Redesigning a minibinder for a STAS/SEC14 domain protein

The target is a STAS/SEC14 domain-containing protein from Rhodobacterales.

Target sequence: MLKSASIEQTPTTRPDVFAFRIHGQVTQPDMEALGAYMNEVFDRFDKVSMLLIFDGYEGSETGASSGWESIKSRVRSPAKLDRYAHLGASKATERMVGALGAMLPVEAKGFDRADEDAAWAFVGARPA

Starting binder: MSRRELERRIEEALDEFAREAREVAREVMEETGDPDDRRDVRLAYDIFLEVGPRAVAWAVLNQ

Every structure and binding effect here is a computed estimate, not a measurement.

1. The first design changes binder arginine 26 to glutamate and arginine 54 to histidine. Arg26 has no stable contact; Arg54 lies against target Phe42 and forms a salt bridge with Asp43. The variant keeps its predicted affinity, so the starting binder remains the incumbent. Histidine retains target Phe42 and hydrogen-bonds to Asn39, suggesting the salt bridge is dispensable.

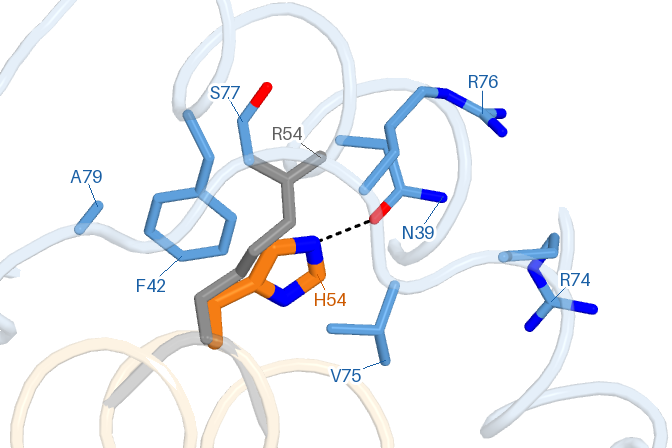
Arginine 54 (gray) to histidine (orange), with target residues including Asn39 and Phe42 in blue. Each close-up shows one of several predicted models, with close polar atoms joined by dashes; the text goes by what most predictions agree on, which may be fewer bonds.

2. Next come proline 53 to phenylalanine and leucine 61 to isoleucine. Pro53 touches target Trp68 and Val75, and Leu61 touches Pro78. Predicted affinity turns out about unchanged, and neither is kept. Phenylalanine trades target Trp68 for Ile71 and Lys72, apparently an even exchange, while isoleucine still meets Pro78.

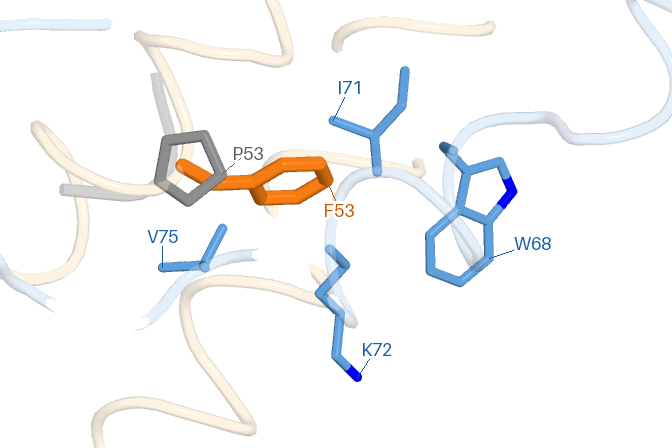
Proline 53 to phenylalanine, with target Trp68, Ile71, Lys72 and Val75.

3. Glutamate 20, beside target Met103, changes to serine, and arginine 54, against target Phe42, to lysine. The modelled outcome is a less stable complex. Serine keeps its contact, but lysine lacks arginine's hydrogen bonds and salt bridge. A positive charge alone seems a poor replacement.

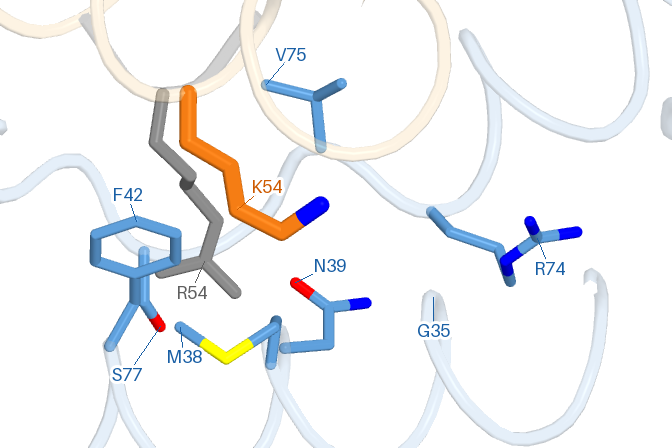
Arginine 54 to lysine, near target Asn39 and Phe42.

4. This design takes leucine 43 to lysine and alanine 57 to phenylalanine. Leu43 sits among target Ile22, Val26, Phe54 and Tyr57; Ala57 faces Pro78. What the pair does is sharply reduce predicted binding. No reliable arrangement emerges. Burying a charge in a hydrophobic pocket is a likely cause, though phenylalanine's bulk may contribute.

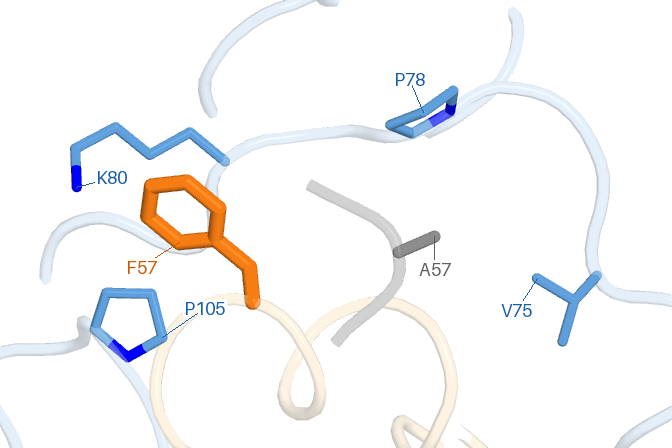
Alanine 57 to phenylalanine, overlaid on the incumbent's pose near target Val75 and Pro78.

5. Alanine 18, against target Trp68, changes to proline, and the pocket-filling leucine 43 to methionine. This binder is a far weaker predicted hit than the incumbent. Its placement is uncertain. Proline probably disrupts the first helix, so methionine cannot be judged separately.

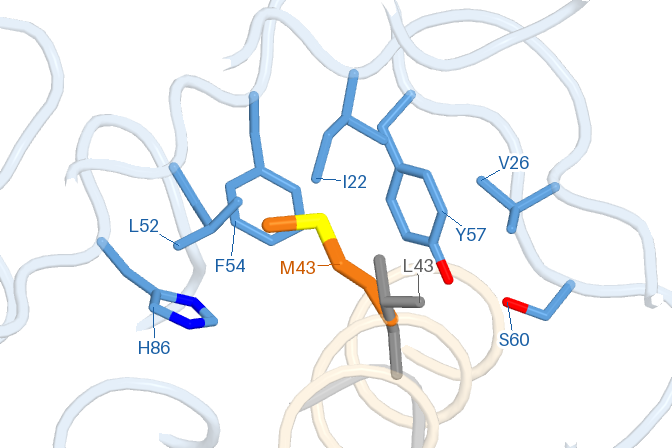
Leucine 43 to methionine, overlaid on the incumbent's pose among target Ile22, Val26, Phe54 and Tyr57.

6. The substitutions are phenylalanine 17 to glutamate and aspartate 40 to asparagine. Phe17 covers target Met103 and Leu104; Asp40 touches Tyr57. Expected binding goes down steeply, leaving no dependable model of the complex. Putting a charge against that greasy patch looks the likelier cause.

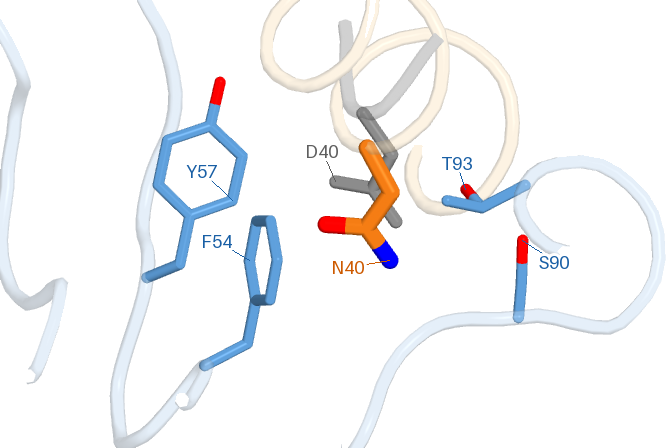
Aspartate 40 to asparagine, with target Phe54, Tyr57, Ser90 and Thr93.

7. Alanine 25, next to target Met96, changes to histidine, and arginine 54, on target Phe42, to tyrosine. The variant gains predicted affinity and becomes the incumbent. His25 stays on target Met96, while Tyr54 hydrogen-bonds to Asn39 and rests against Phe42 and Val75. A large ring with a polar tip plausibly suits this mixed surface, although either substitution could be responsible.

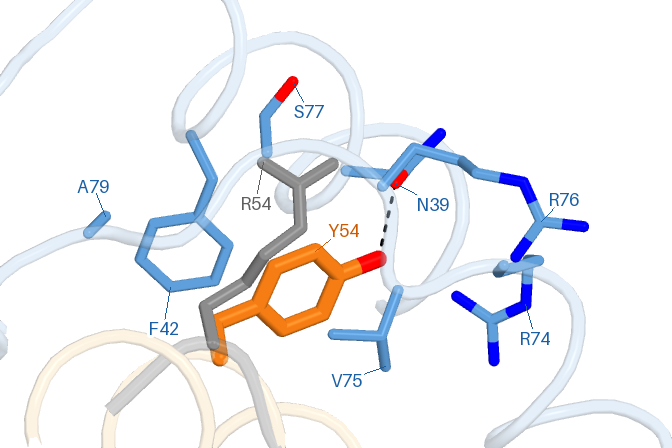
Arginine 54 to tyrosine, near target Asn39, Phe42 and Val75.

8. Now valine 41 changes to alanine and alanine 55 to aspartate. Val41 contacts target Ala92, Thr93 and Met96; Ala55 only grazes a patch including Leu81 and Leu104. Predicted affinity turns out much lower, with no trustworthy binding geometry. Lost packing at 41 and an acid facing leucines at 55 could both hurt.

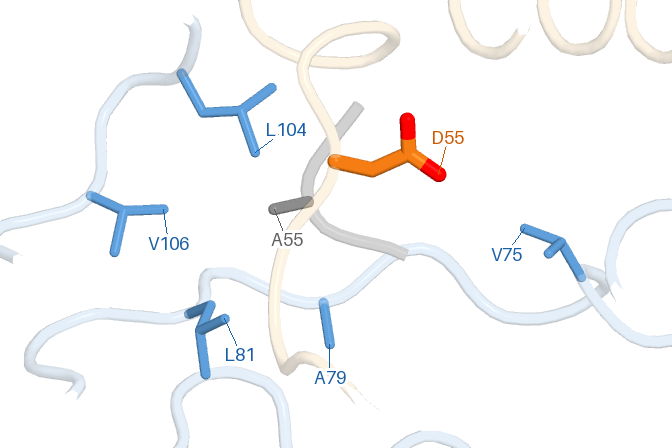
Alanine 55 to aspartate, overlaid on the incumbent's pose near target Leu81 and Leu104.

9. This design pairs glutamate 11 to arginine with leucine 43 to valine. Glu11 forms a salt bridge with target Lys72, and Leu43 fills the pocket by Ile22 and Val26. The outcome is a strongly destabilized complex in the prediction. Arginine makes no lasting contact, and valine reaches target Phe54 and Tyr57 but neither Ile22 nor Val26. Charge reversal and an underfilled pocket are both plausible causes.

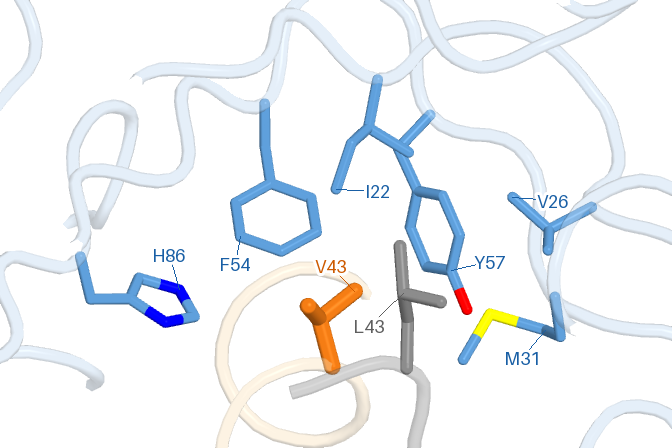
Leucine 43 to valine, with target Ile22, Val26, Phe54 and Tyr57.

10. Valine 24, on target Leu100, changes to isoleucine, and aspartate 40, now by target Phe54 and Ser90, to glutamate. Together they boost predicted binding, and both are carried forward. Ile24 adds target Ala99 and Met103; Glu40 reaches Tyr57 and Ala89 and hydrogen-bonds to Ser90 and Thr93. Slightly longer side chains seem to fill the space better.

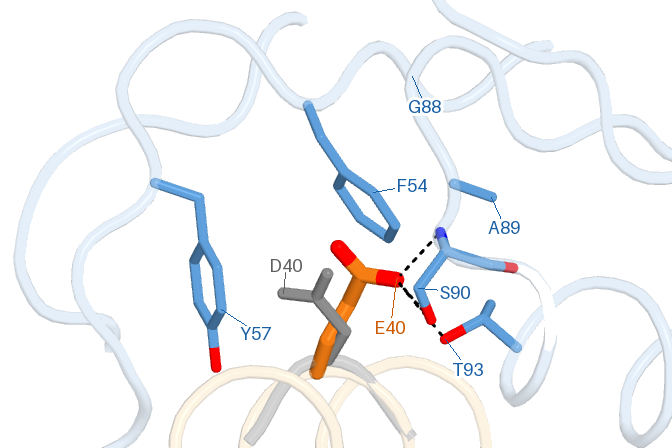
Aspartate 40 to glutamate, among target Phe54, Tyr57, Ala89, Ser90 and Thr93.

11. Next are phenylalanine 17 to tyrosine and isoleucine 47 to alanine. Phe17 lies on target Met103 and Leu104, and Ile47 on Met31, Leu34 and Leu52. The binder is a much weaker predicted hit than the incumbent and cannot be placed reliably. Alanine probably leaves a cavity, though tyrosine's hydroxyl may also be unwelcome.

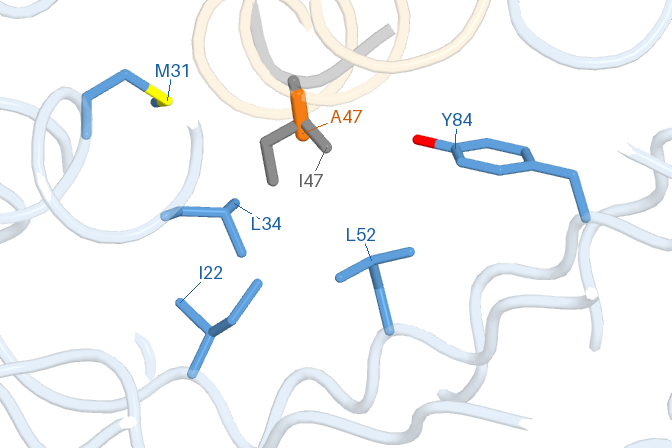
Isoleucine 47 to alanine, overlaid on the incumbent's pose by target Met31, Leu34 and Leu52.

12. Valine 28, against target Ala92 and Met96, changes to arginine, and alanine 55, brushing target Leu81 and Leu104, to valine. Modelled binding drops a long way, and no convincing complex forms. Arginine may fit its nonpolar site poorly, or position 55 may lack room for anything larger than alanine.

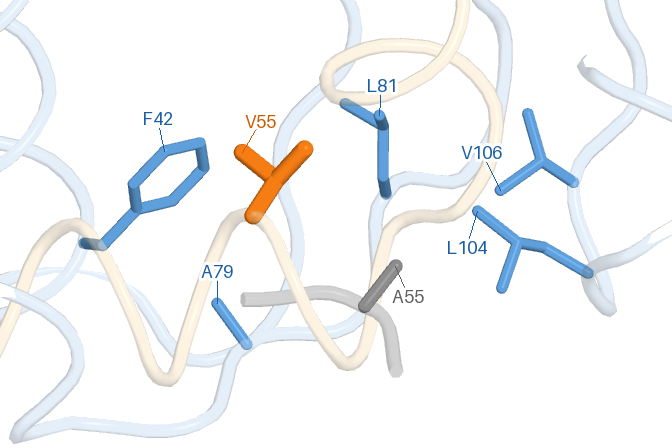
Alanine 55 to valine, overlaid on the incumbent's pose near target Ala79, Leu81 and Leu104.

13. Here the substitutions are alanine 44 to tyrosine and tyrosine 54 to glutamate. Ala44 lightly touches target Tyr84, His86, Thr93 and Met96; Tyr54 spans Asn39, Phe42 and Val75. The variant loses a great deal of predicted affinity. Tyr44 makes extensive contact, but Glu54 gives up target Asn39 and Val75. That loss, or crowding at 44, may outweigh the added packing.

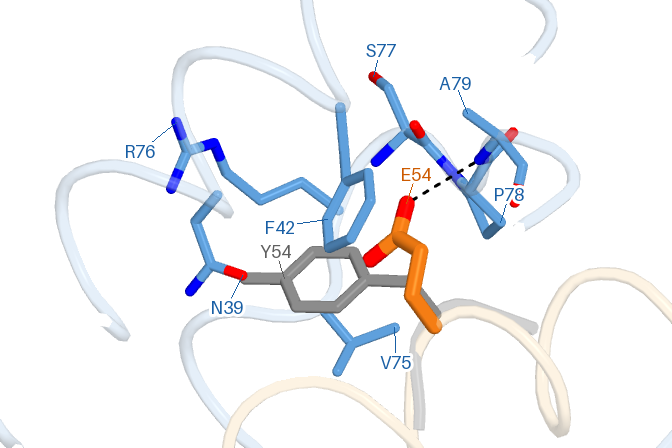
Tyrosine 54 to glutamate, near target Asn39, Phe42, Val75 and Pro78.

14. Valine 28 changes to threonine and glutamate 50 to methionine. Val28 touches target Ala92 and Met96; Glu50 meets Met31 and Ile71, hydrogen-bonds to Ser66 and pairs with Arg74. Predicted affinity turns out higher, making this the incumbent. Thr28 keeps only target Met96, while the binder's Met50 settles against target Met31, Leu34 and Gly35. Hydrophobic packing may be worth more here than the lost polar bonds.

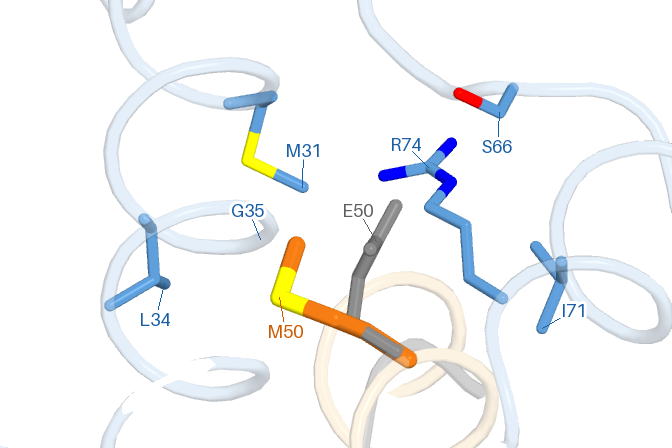
Glutamate 50 to methionine, with target Met31, Leu34, Gly35 and Arg74.

15. This design takes phenylalanine 48 to histidine and alanine 57 to glutamine. Phe48 nestles among target Tyr84, Leu100, Gly101 and Leu104; Ala57 meets Pro78. The computed outcome is a far less stable complex. Histidine holds only target Leu100, glutamine skims the loop around Pro78, and binder Tyr54 loses its backbone bond to target Ala79. Both sites appear to be disturbed.

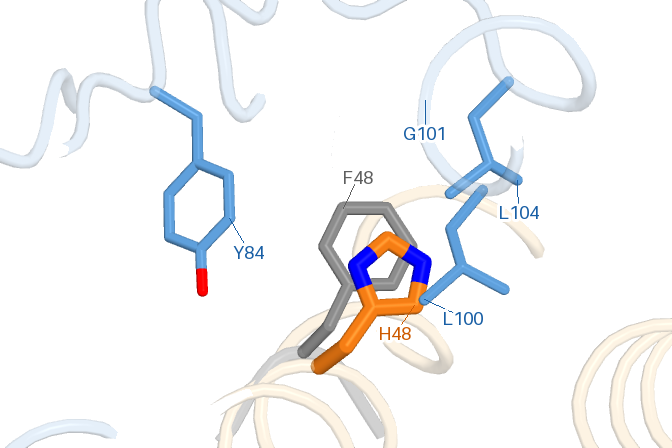
Phenylalanine 48 to histidine, with target Tyr84, Leu100, Gly101 and Leu104.

16. Leucine 14, on target Trp68 and Lys72, changes to phenylalanine, and alanine 59, on target Pro105, to valine. Basically, the pair leaves predicted binding as it was, and neither is adopted. Phenylalanine adds target Val75 and valine keeps Pro105. These sites seem to tolerate extra bulk without rewarding it.

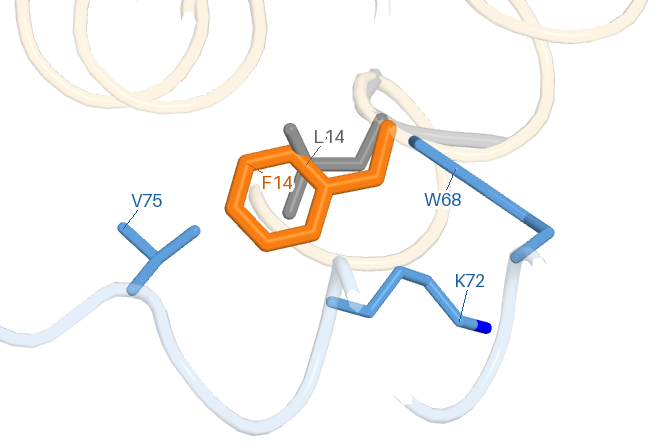
Leucine 14 to phenylalanine, with target Trp68, Lys72 and Val75.

17. Next come glutamate 11 to aspartate and glutamate 40 to arginine. Glu11 pairs with target Lys72, and Glu40 hydrogen-bonds to Ser90 and Thr93. The binder is a comparable predicted hit, so the incumbent stays. Aspartate preserves the salt bridge; arginine still lies along target Phe54, Tyr57 and Ala89, bonding to Ala89's backbone. Reach may matter more than charge at 40.

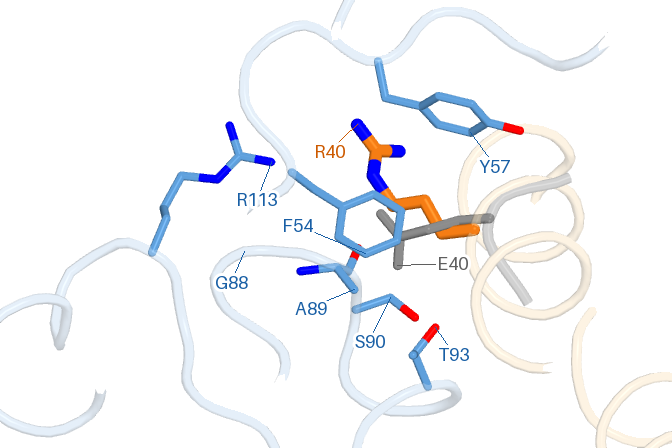
Glutamate 40 to arginine, near target Phe54, Tyr57, Ala89 and Ser90.

18. Isoleucine 24 changes back to valine, and valine 51 to tryptophan. Ile24 covers target Ala99, Leu100 and Met103; Val51 contacts target Met38, Phe42 and Met50. Expected binding goes down. Val24 keeps only target Leu100, and tryptophan trades both methionines for Leu81 and Tyr84. One side chain may be too small, or the other too large.

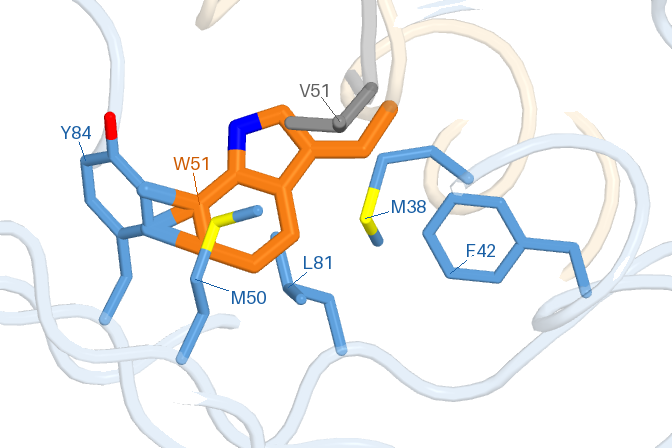
Valine 51 to tryptophan, with target Met38, Phe42, Met50, Leu81 and Tyr84.

19. This design combines phenylalanine 48 to histidine with tyrosine 54 to asparagine. Phe48 occupies the pocket by target Tyr84 and Leu104, and Tyr54 spans Asn39, Phe42 and Val75. The variant loses predicted affinity. Histidine misses target Gly101 and Leu104, and asparagine misses Asn39 and Val75. Smaller, more polar residues probably fill these sites less well.

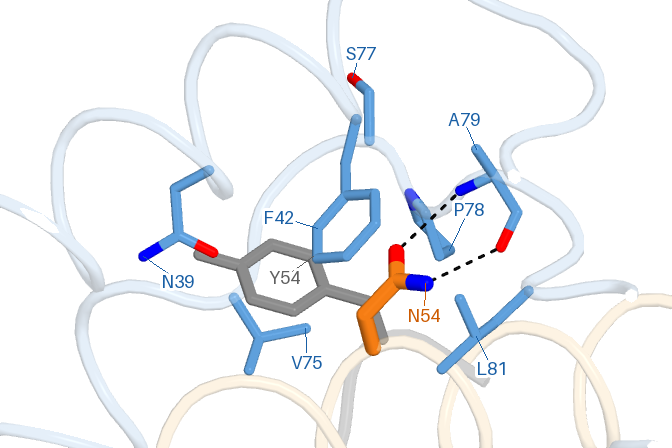
Tyrosine 54 to asparagine, near target Asn39, Phe42, Val75 and Pro78.

The best binder overall is design 14, predicted to bind far better than the start, with a confidently modelled interface. It carries Ile24, His25, Thr28, Glu40, Met50 and Tyr54.

Final binder: MSRRELERRIEEALDEFAREAREIHRETMEETGDPDDRREVRLAYDIFLMVGPYAVAWAVLNQ

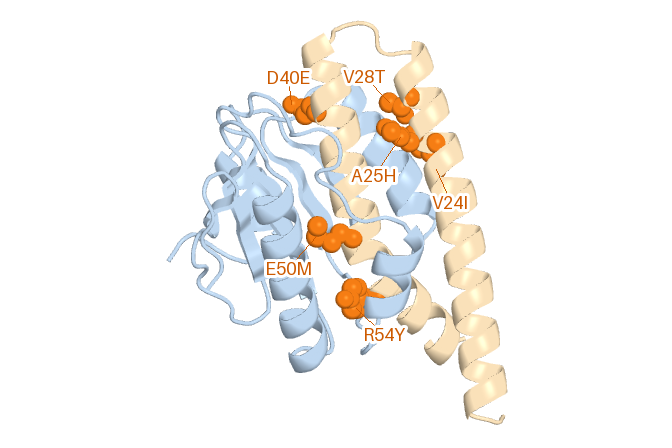
The final complex, with the target pale blue, the binder pale orange and side chains that differ from the start as orange spheres.

Substitutions came in pairs, so each position's role is an inference. The predictions favor a hydrophobic face on the binder's second helix: leucine at 43, isoleucine at 47, phenylalanine at 48, methionine at 50 and valine at 51. They also favor tyrosine at 54, against target Asn39 and Phe42, and a long polar side chain at 40. On the first helix, Phe17 and Ile24 cover the target's surface around Leu100, Met103 and Leu104, while an acid at 11 meets target Lys72.

The designs that fare worst suggest avoiding charges at binder positions 17, 28, 43 and 55, proline at 18, smaller residues at 41, 43 and 47, histidine at 48, glutamate at 54, and added bulk at 44, 55 and 57.